Student: The target is a bacterial YaeQ family protein, with the sequence MALKSIIFKANLAIADIDHGYYADHALTLARHPSETDERMMVRLAALALQAHELHDTCGGDGTLAFGAGLSDPDDPDASLTDFTGRKRLWIEVGQPEDKPLSKACSKADSVIVYAFNHAAEVWWKGIENKLSRLDRLQVWRVPTEAAQALAGLAERSMQLQATIQEGVLTLGSNRGAVDIECVRWK

The starting minibinder is SLREEFERKVKVFNKLFEEIFELMKEGKGDSEEFKVLARAQREASKELVALQKKIEEEEKKKR

The two are predicted to dock like this:
Amino acid sequence: MALKSIIFKANLAIADIDHGYYADHALTLARHPSETDERMMVRLAALALQAHELHDTCGGDGTLAFGAGLSDPDDPDASLTDFTGRKRLWIEVGQPEDKPLSKACSKADSVIVYAFNHAAEVWWKGIENKLSRLDRLQVWRVPTEAAQALAGLAERSMQLQATIQEGVLTLGSNRGAVDIECVRWK
Amino acid sequence: SLREEFERKVKVFNKLFEEIFELMKEGKGDSEEFKVLARAQREASKELVALQKKIEEEEKKKR
């Protein structure tokens, strides 16, 4: 039997104080059995941190979406596409390789990596020089404990509240709350 | 119980979020009322996260 993705639904209410952005988003995430709940929730947190770009760059006319979460170099983990089909934002989570990131930078106005788990520092040290010329690329470190705690919020139907203030995302539900303060590496 | 305290703190967190969200919808993000609520939300979040860690520690002891 072929492995099928599990469908998660999230109602995400965002109060982004840093960017003056507020909205409710009804989101669908497909999590393949090879993807952990932690990785899936890091994708969701990353989208929450960047959702203000829908207003700031697309005037509200665009689509925030998740990819399949399979680390496919042609399928962003999350994205913002404007109504003309232009990729405004390409999000990758984890430890992507330099060539896929270079390719993503040719396809999107902005590319952002959210690196997480214990391997993030080793990955960054090994790739940092290869990425230095990618001017469209940002790299952020998700604290390991925060990423692990995000997994605890995962359930098939989620009601999530996101507050972003002074660079800290607080993501909360009836299952718990996580403070996420990413550190910018690039 | 710690679980009952957690449920109470989640309700406080959600109420503060709703108030913040409404003020942002009203364009009052620079108001003093908003600033007070934003600080209260930050404190509620810290308390909730700390309590969750305490619950996890207590559950480990029971294994």
């Amino acid at each position: 039997m072929a492995l099928k993705s599990i469908i998660f639904k999230a109602n995400l209410a965002i109060a982004d104080i840093d960017h003056g952005y507020y909205a409710d988003h009804a989101l669908t995430l497909a999590r393949h059995p090879s993807e952990t709940d932690e990785r899936m929730m890091v994708r969701l947190a990353a989208l929450a941190l960047q959702a203000h770009e829908l207003h700031d760059t697309c005037g509200g006319d665009g689509t925030l979406a998740f990819g399949a979460g399979l680390s496919d170099p042609d399928d962003p983990d999350a994205s913002l596409t404007d109504f003309t089909g232009r990729k405004r934002l390409w999000i990758e989570v984890g430890q992507p390789e330099d060539k896929p990131l270079s390719k993503a930078c040719s396809k999107a106005d902005s590319v952002i990596v959210y690196a997480f788990n214990h391997a993030a520092e080793v990955w960054w040290k090994g790739i940092e020089n290869k990425l230095s010329r990618l001017d469209r690329l940002q790299v952020w470190r998700v604290p390991t404990e925060a990423a692990q705690a995000l997994a605890g919020l995962a359930e098939r139907s989620m009601q999530l509240q996101a507050t972003i203030q002074e660079g800290v995302l607080t993501l909360g539900s009836n299952r718990g709350a996580v403070d996420i303060e990413c550190v910018r590496w690039k | 119980s710690l679980r009952e305290e957690f449920e109470r703190k989640v309700k406080v967190f959600n109420k503060l979020f709703e108030e913040i969200f409404e003020l942002m919808k009203e364009g009052k993000g620079d108001s003093e009322e908003f600033k007070v609520l934003a600080r209260a939300q930050r404190e509620a979040s810290k308390e909730l996260v700390a309590l969750q860690k305490k619950i996890e520690e207590e559950e480990k002891k029971k294994r």

Tutor: All structures and binding effects here are computed rather than measured, and they may be mistaken.

Student: What does the first round, F13H/R42W on the binder, do?

Tutor: It is predicted to impair binding severely. In the starting design, F13 on the first helix rests against the target's T170 and G172, while R42 on the second touches V168 and forms a salt bridge with D179. Histidine is more polar than phenylalanine, and tryptophan is bulky and uncharged. Either could be responsible, and the variant has no reliable placement to inspect. The starting design remains the incumbent, the best so far.

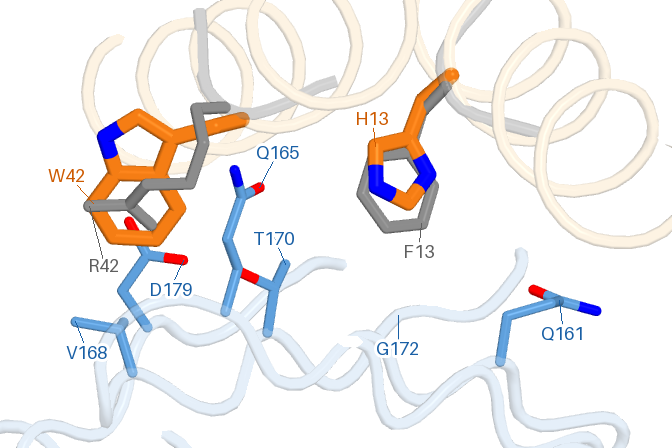
F13H/R42W, overlaid on the earlier design's pose, with old side chains in gray, new ones in orange and target residues, including T170, G172 and D179, in blue. These views use one predicted model apiece and draw its polar contacts as dashes; some don't hold up in repeat predictions, and the text doesn't count them.

Student: What about F17T/K25Y?

Tutor: That is a far poorer predicted binder, again without a trustworthy pose, so it is dropped. The binder's F17 covers the target's A13, A15, Q161 and A162, and K25 lies against the target's Y22. A small, polar threonine would plausibly leave that broad strand surface uncovered, though the pair doesn't separate the two effects.

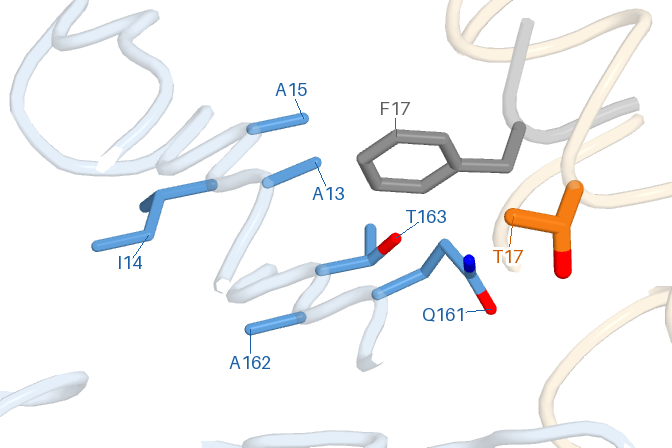
F17T with target residues including A13, A15, Q161 and A162.

Student: Next is N14S/F21Y.

Tutor: This is predicted to improve binding, and it becomes the incumbent. On the first helix, N14 only grazes the target's Q161, whereas serine hydrogen-bonds to it. Tyrosine at 21 keeps the ring's contacts with the target's I14, Y22 and A23 and adds a hydrogen bond to D24. The binder's S45 loses its contact with T170. The new polar bonds may explain the gain, but neither replacement can take the credit alone.

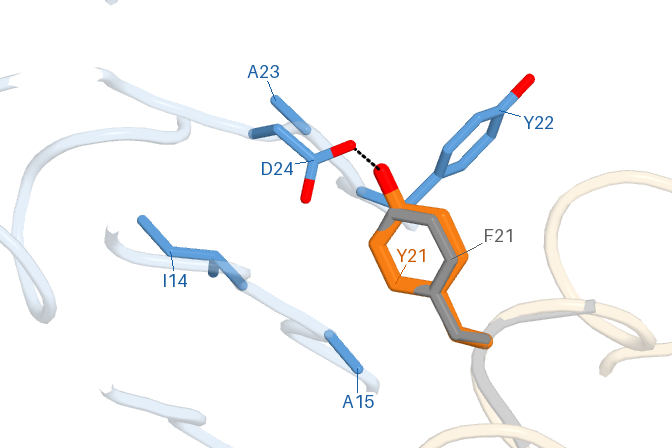
F21Y with the target's I14, Y22, A23 and D24.

Student: And K46R?

Tutor: Predicted binding is essentially unchanged. At this second-helix position, lysine and arginine both just brush the target's D179. The charge is the same and no firmer contact forms, so K46 stays.

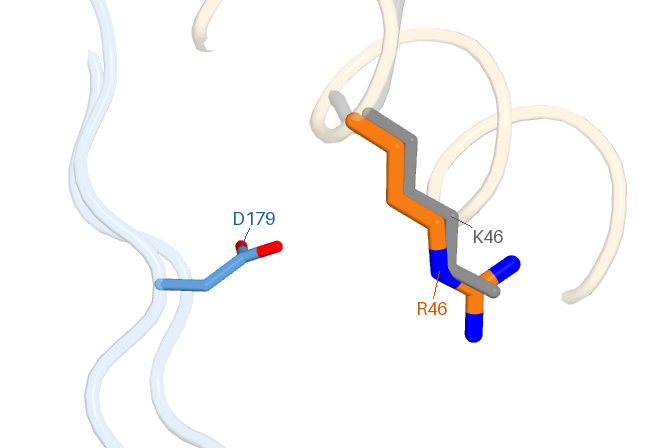
K46R with the target's D179.

Student: How does R42L fare?

Tutor: It is predicted to be harmless, but no improvement, and isn't kept. In the incumbent, R42 hydrogen-bonds to the backbone of the target's Q165 and touches V168. Leucine gives up both and only skims Q165. Those contacts seem dispensable, so losing arginine may not be what hurts in the first round.

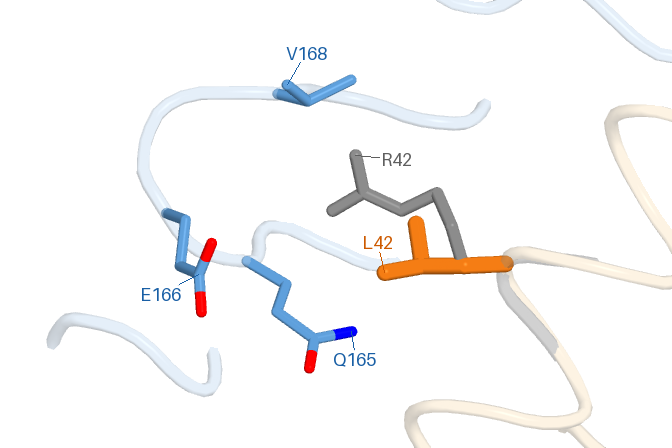
R42L with the target's Q165, E166 and V168.

Student: What happens with I20F/Q41R?

Tutor: It is predicted to diminish binding sharply and is discarded. The binder's I20 lightly touches the target's A15 and I17, and Q41 hydrogen-bonds to T163. Both replacements are larger, and arginine adds a charge. Crowding is possible, but without a dependable pose the cause stays open.

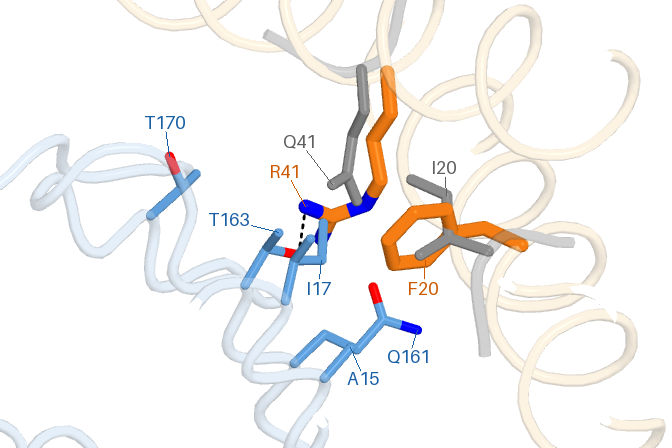
I20F/Q41R with target residues including A15, I17 and T163.

Student: What does S14Q/E18Q do?

Tutor: It makes no real difference to predicted binding, and the incumbent stands. Glutamine at 14 trades serine's hydrogen bond to the target's Q161 for glancing contacts with Q161, S173 and N174. Position 18 loses its faint touch on Q161. The serine's bond therefore looks nonessential.

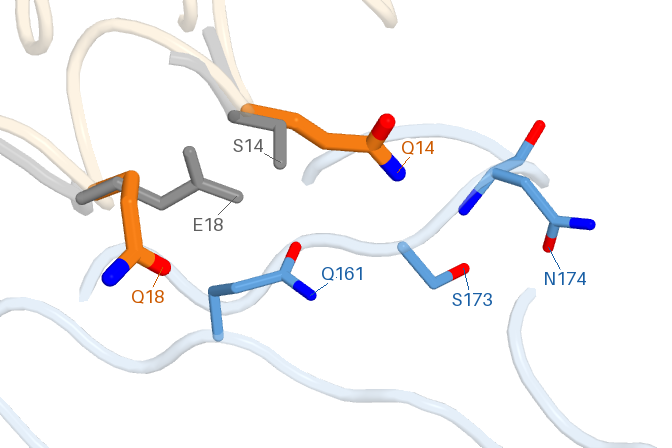
S14Q/E18Q with the target's Q161, S173 and N174.

Student: And Q52K?

Tutor: The prediction is neutral. Late in the second helix, Q52 hydrogen-bonds to the backbone of the target's A177, while lysine reaches the backbone of R175 instead. This looks like an even exchange, and Q52 stays.

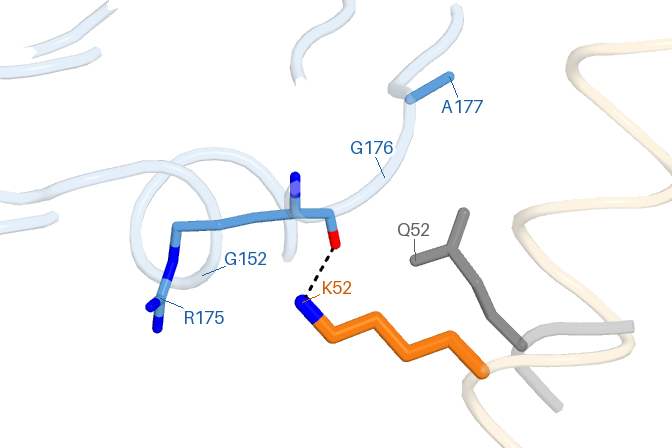
Q52K with target residues including R175, G176 and A177.

Student: What about K25R?

Tutor: It is neither a better nor a poorer predicted binder, so it isn't adopted. Both long side chains can lie along an aromatic ring, and both do so at the target's Y22. Elsewhere, the binder's R42 loses its bond to the Q165 backbone at no apparent cost.

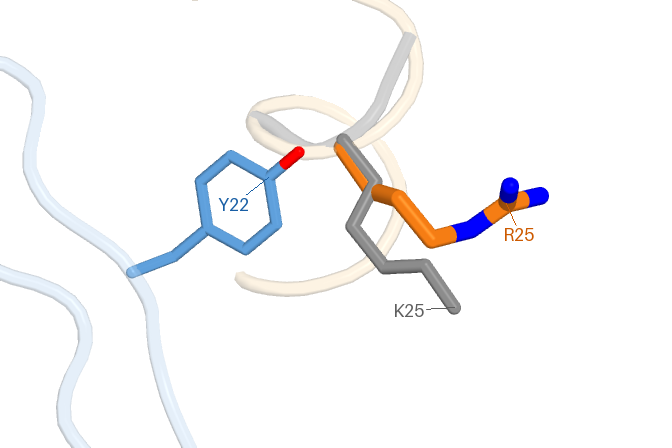
K25R with the target's Y22.

Student: Next is V10Y.

Tutor: This is predicted to boost binding greatly, and it becomes the incumbent. Valine on the first helix contacts the target's N174, while tyrosine spans S173 and N174, where a strand runs into a loop. A broad ring with a polar tip plausibly suits this polar surface better than a short aliphatic group.

Other contacts shift too. The binder's F6 gains the target's N174, F17 gains T163 and I20 gains I17. Meanwhile F13 loses G172, M24 loses I17, and Q41 loses its hydrogen bond to T163. The benefit belongs to V10Y, though some may come through this resettling.

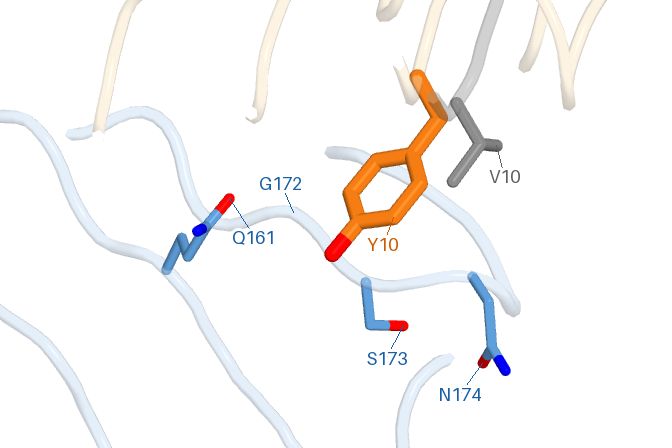
V10Y with the target's Q161, G172, S173 and N174.

Student: How about M24V/A38M?

Tutor: The pair is predicted to be very harmful and is set aside. The binder's M24 stretches across the target's A15, G20, Y21 and Y22, but valine reaches only Y22. On the second helix, A38 scarcely meets the target's I17 and Q165, whereas methionine presses against I17 and makes a backbone hydrogen bond with Q165. Among other shifts, the binder's I20 loses I17. Reduced coverage at 24 is a plausible cause, but either replacement could contribute.

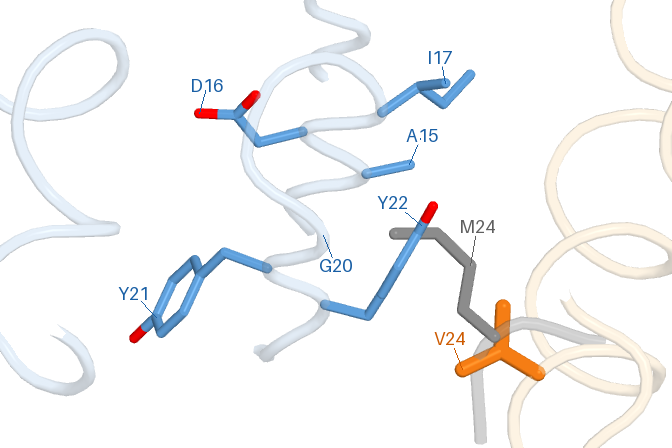
M24V with target residues including A15, G20, Y21 and Y22.

Student: What does Q52K do on the present incumbent?

Tutor: This time it is predicted to impair binding, so Q52 stays. Both residues touch the target's G176, and lysine again bonds to the R175 backbone. Elsewhere, the binder's F13 regains G172 and Q41 its bond to T163, while F17 loses T163 and I20 loses I17. That partly reverses the shifts that accompany V10Y, which may be why a previously neutral replacement now has a cost.

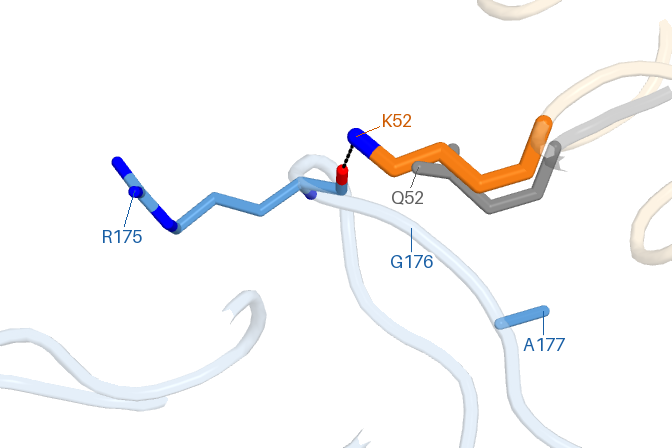
Q52K with the target's R175, G176 and A177.

Student: And A38M alone?

Tutor: It is a poorer predicted binder and isn't kept. Methionine again turns alanine's marginal contacts into packing with the target's I17 and a backbone hydrogen bond with Q165. However, the binder's F17 and Q41 stop packing against T163, although Q41 recovers its hydrogen bond there. The added bulk may disturb the neighboring fit. The loss is smaller than with M24V/A38M, suggesting that valine adds harm of its own.

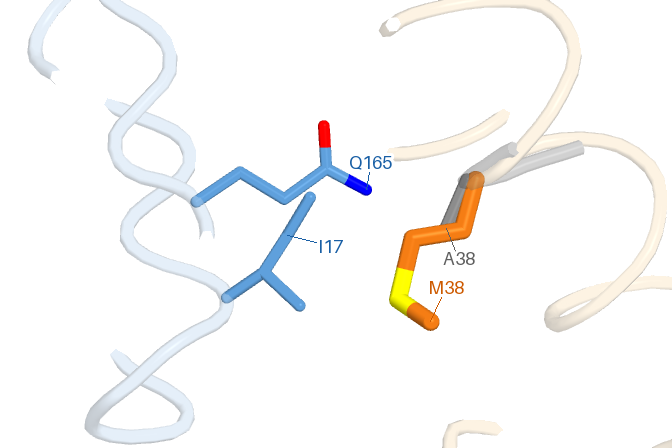
A38M with the target's I17 and Q165.

Student: What comes of S14F/E32P?

Tutor: Predicted binding holds level, and the incumbent stays. Phenylalanine leans on the target's Q161 in place of serine's hydrogen bond, and neither residue at 32 makes lasting contact with the target. The binder's Y10 gains a hydrogen bond to Q161, F13 also touches it, and R42 forms a salt bridge with D179, all without net benefit. Position 14 appears to accept quite different chemistries.

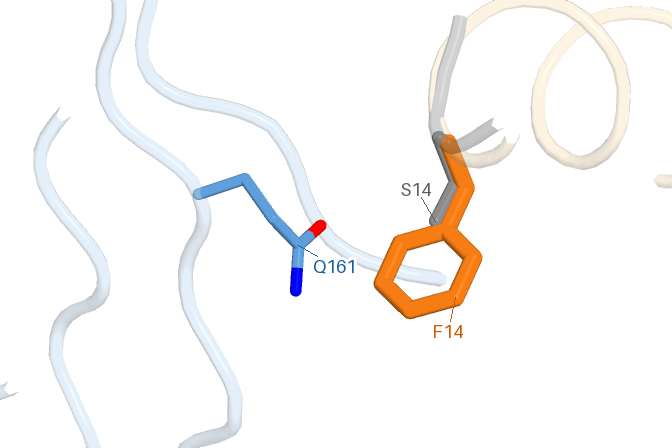
S14F with the target's Q161.

Student: What about F6Y?

Tutor: It is predicted to be harmless, with no gain, so F6 stays. Either ring, early in the first helix, lies against the target's N174, R175 and G176. Tyrosine adds hydrogen bonds to the backbone of S173, G176 and A177. These may merely repay the cost of taking polar groups out of water.

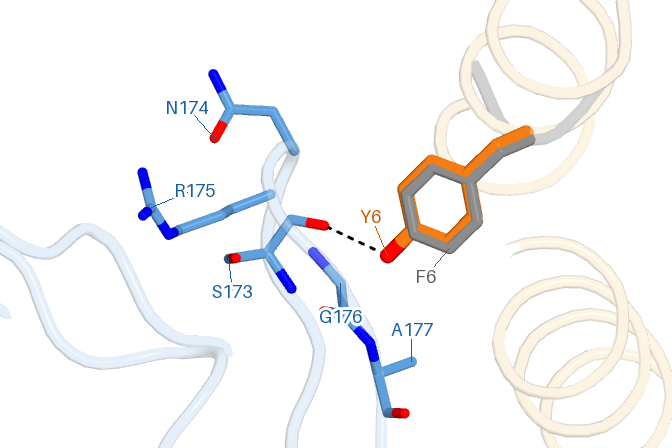
F6Y with the target's S173 through A177.

Student: And M24W/K25Y?

Tutor: Predicted binding is about the same, and the pair isn't adopted. Tryptophan keeps the target's G20 and Y22 but loses A15 and Y21. Tyrosine at 25 keeps the contact with Y22 and adds a hydrogen bond to its backbone. Among other shifts, the binder's Y21 gains a bond to the I14 backbone and loses one to the D24 backbone. Gains and losses may cancel. Since K25Y is tolerated here, F17T becomes the likelier culprit in the second round, though the backgrounds differ.

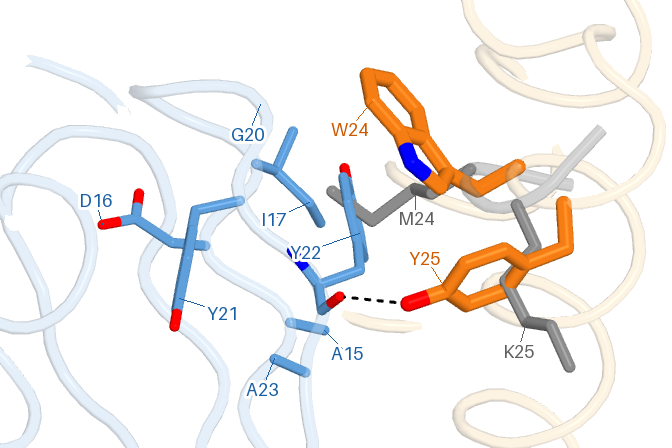
M24W/K25Y with target residues including A15, G20, Y21 and Y22.

Student: Which design is best overall?

Tutor: The one carrying V10Y/N14S/F21Y. It is a far better predicted binder than the start, with a confidently modelled interface. Its sequence is SLREEFERKYKVFSKLFEEIYELMKEGKGDSEEFKVLARAQREASKELVALQKKIEEEEKKKR

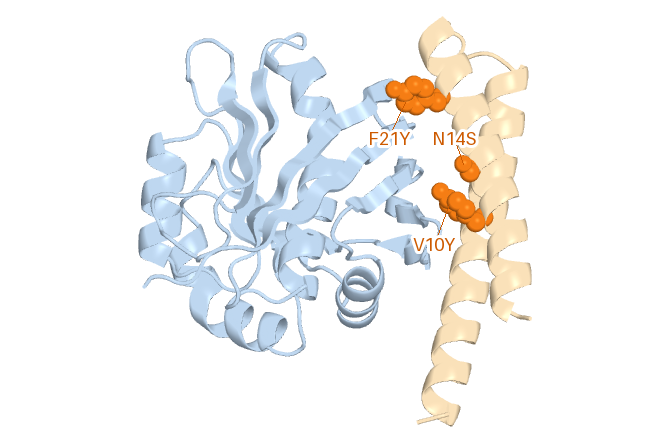
The final complex, with the target in pale blue, the binder in pale orange and the side chains that differ from the start as orange spheres.

Student: What does this target want from a binder?

Tutor: The predictions favor a row of aromatic side chains on the first helix, laid across the target's strands and the adjoining loop. The binder's F6 covers N174 to G176, Y10 covers S173 and N174, F13 meets T170, and F17 spans A13 to A15, Q161 and T163. Tyrosine at 10 has the clearest support. Tyrosine at 21 combines packing with hydrogen bonding to the target's D24, and a long side chain such as methionine at 24 covers the area around G20 and Y22. On the second helix, the favored design keeps a small alanine at 38, glutamines at 41 and 52, and hydrophobic L48 and V49 against the target's A177.

Binder positions 14, 25, 42 and 46 tolerate some variation, and extra hydrogen bonds alone don't ensure better predicted binding. The predictions argue against methionine at 38 and, alongside Y10, lysine at 52. They also disfavor shrinking 17 or 24, and the pairs F13H/R42W and I20F/Q41R, although that evidence comes from combined replacements and leaves individual blame uncertain.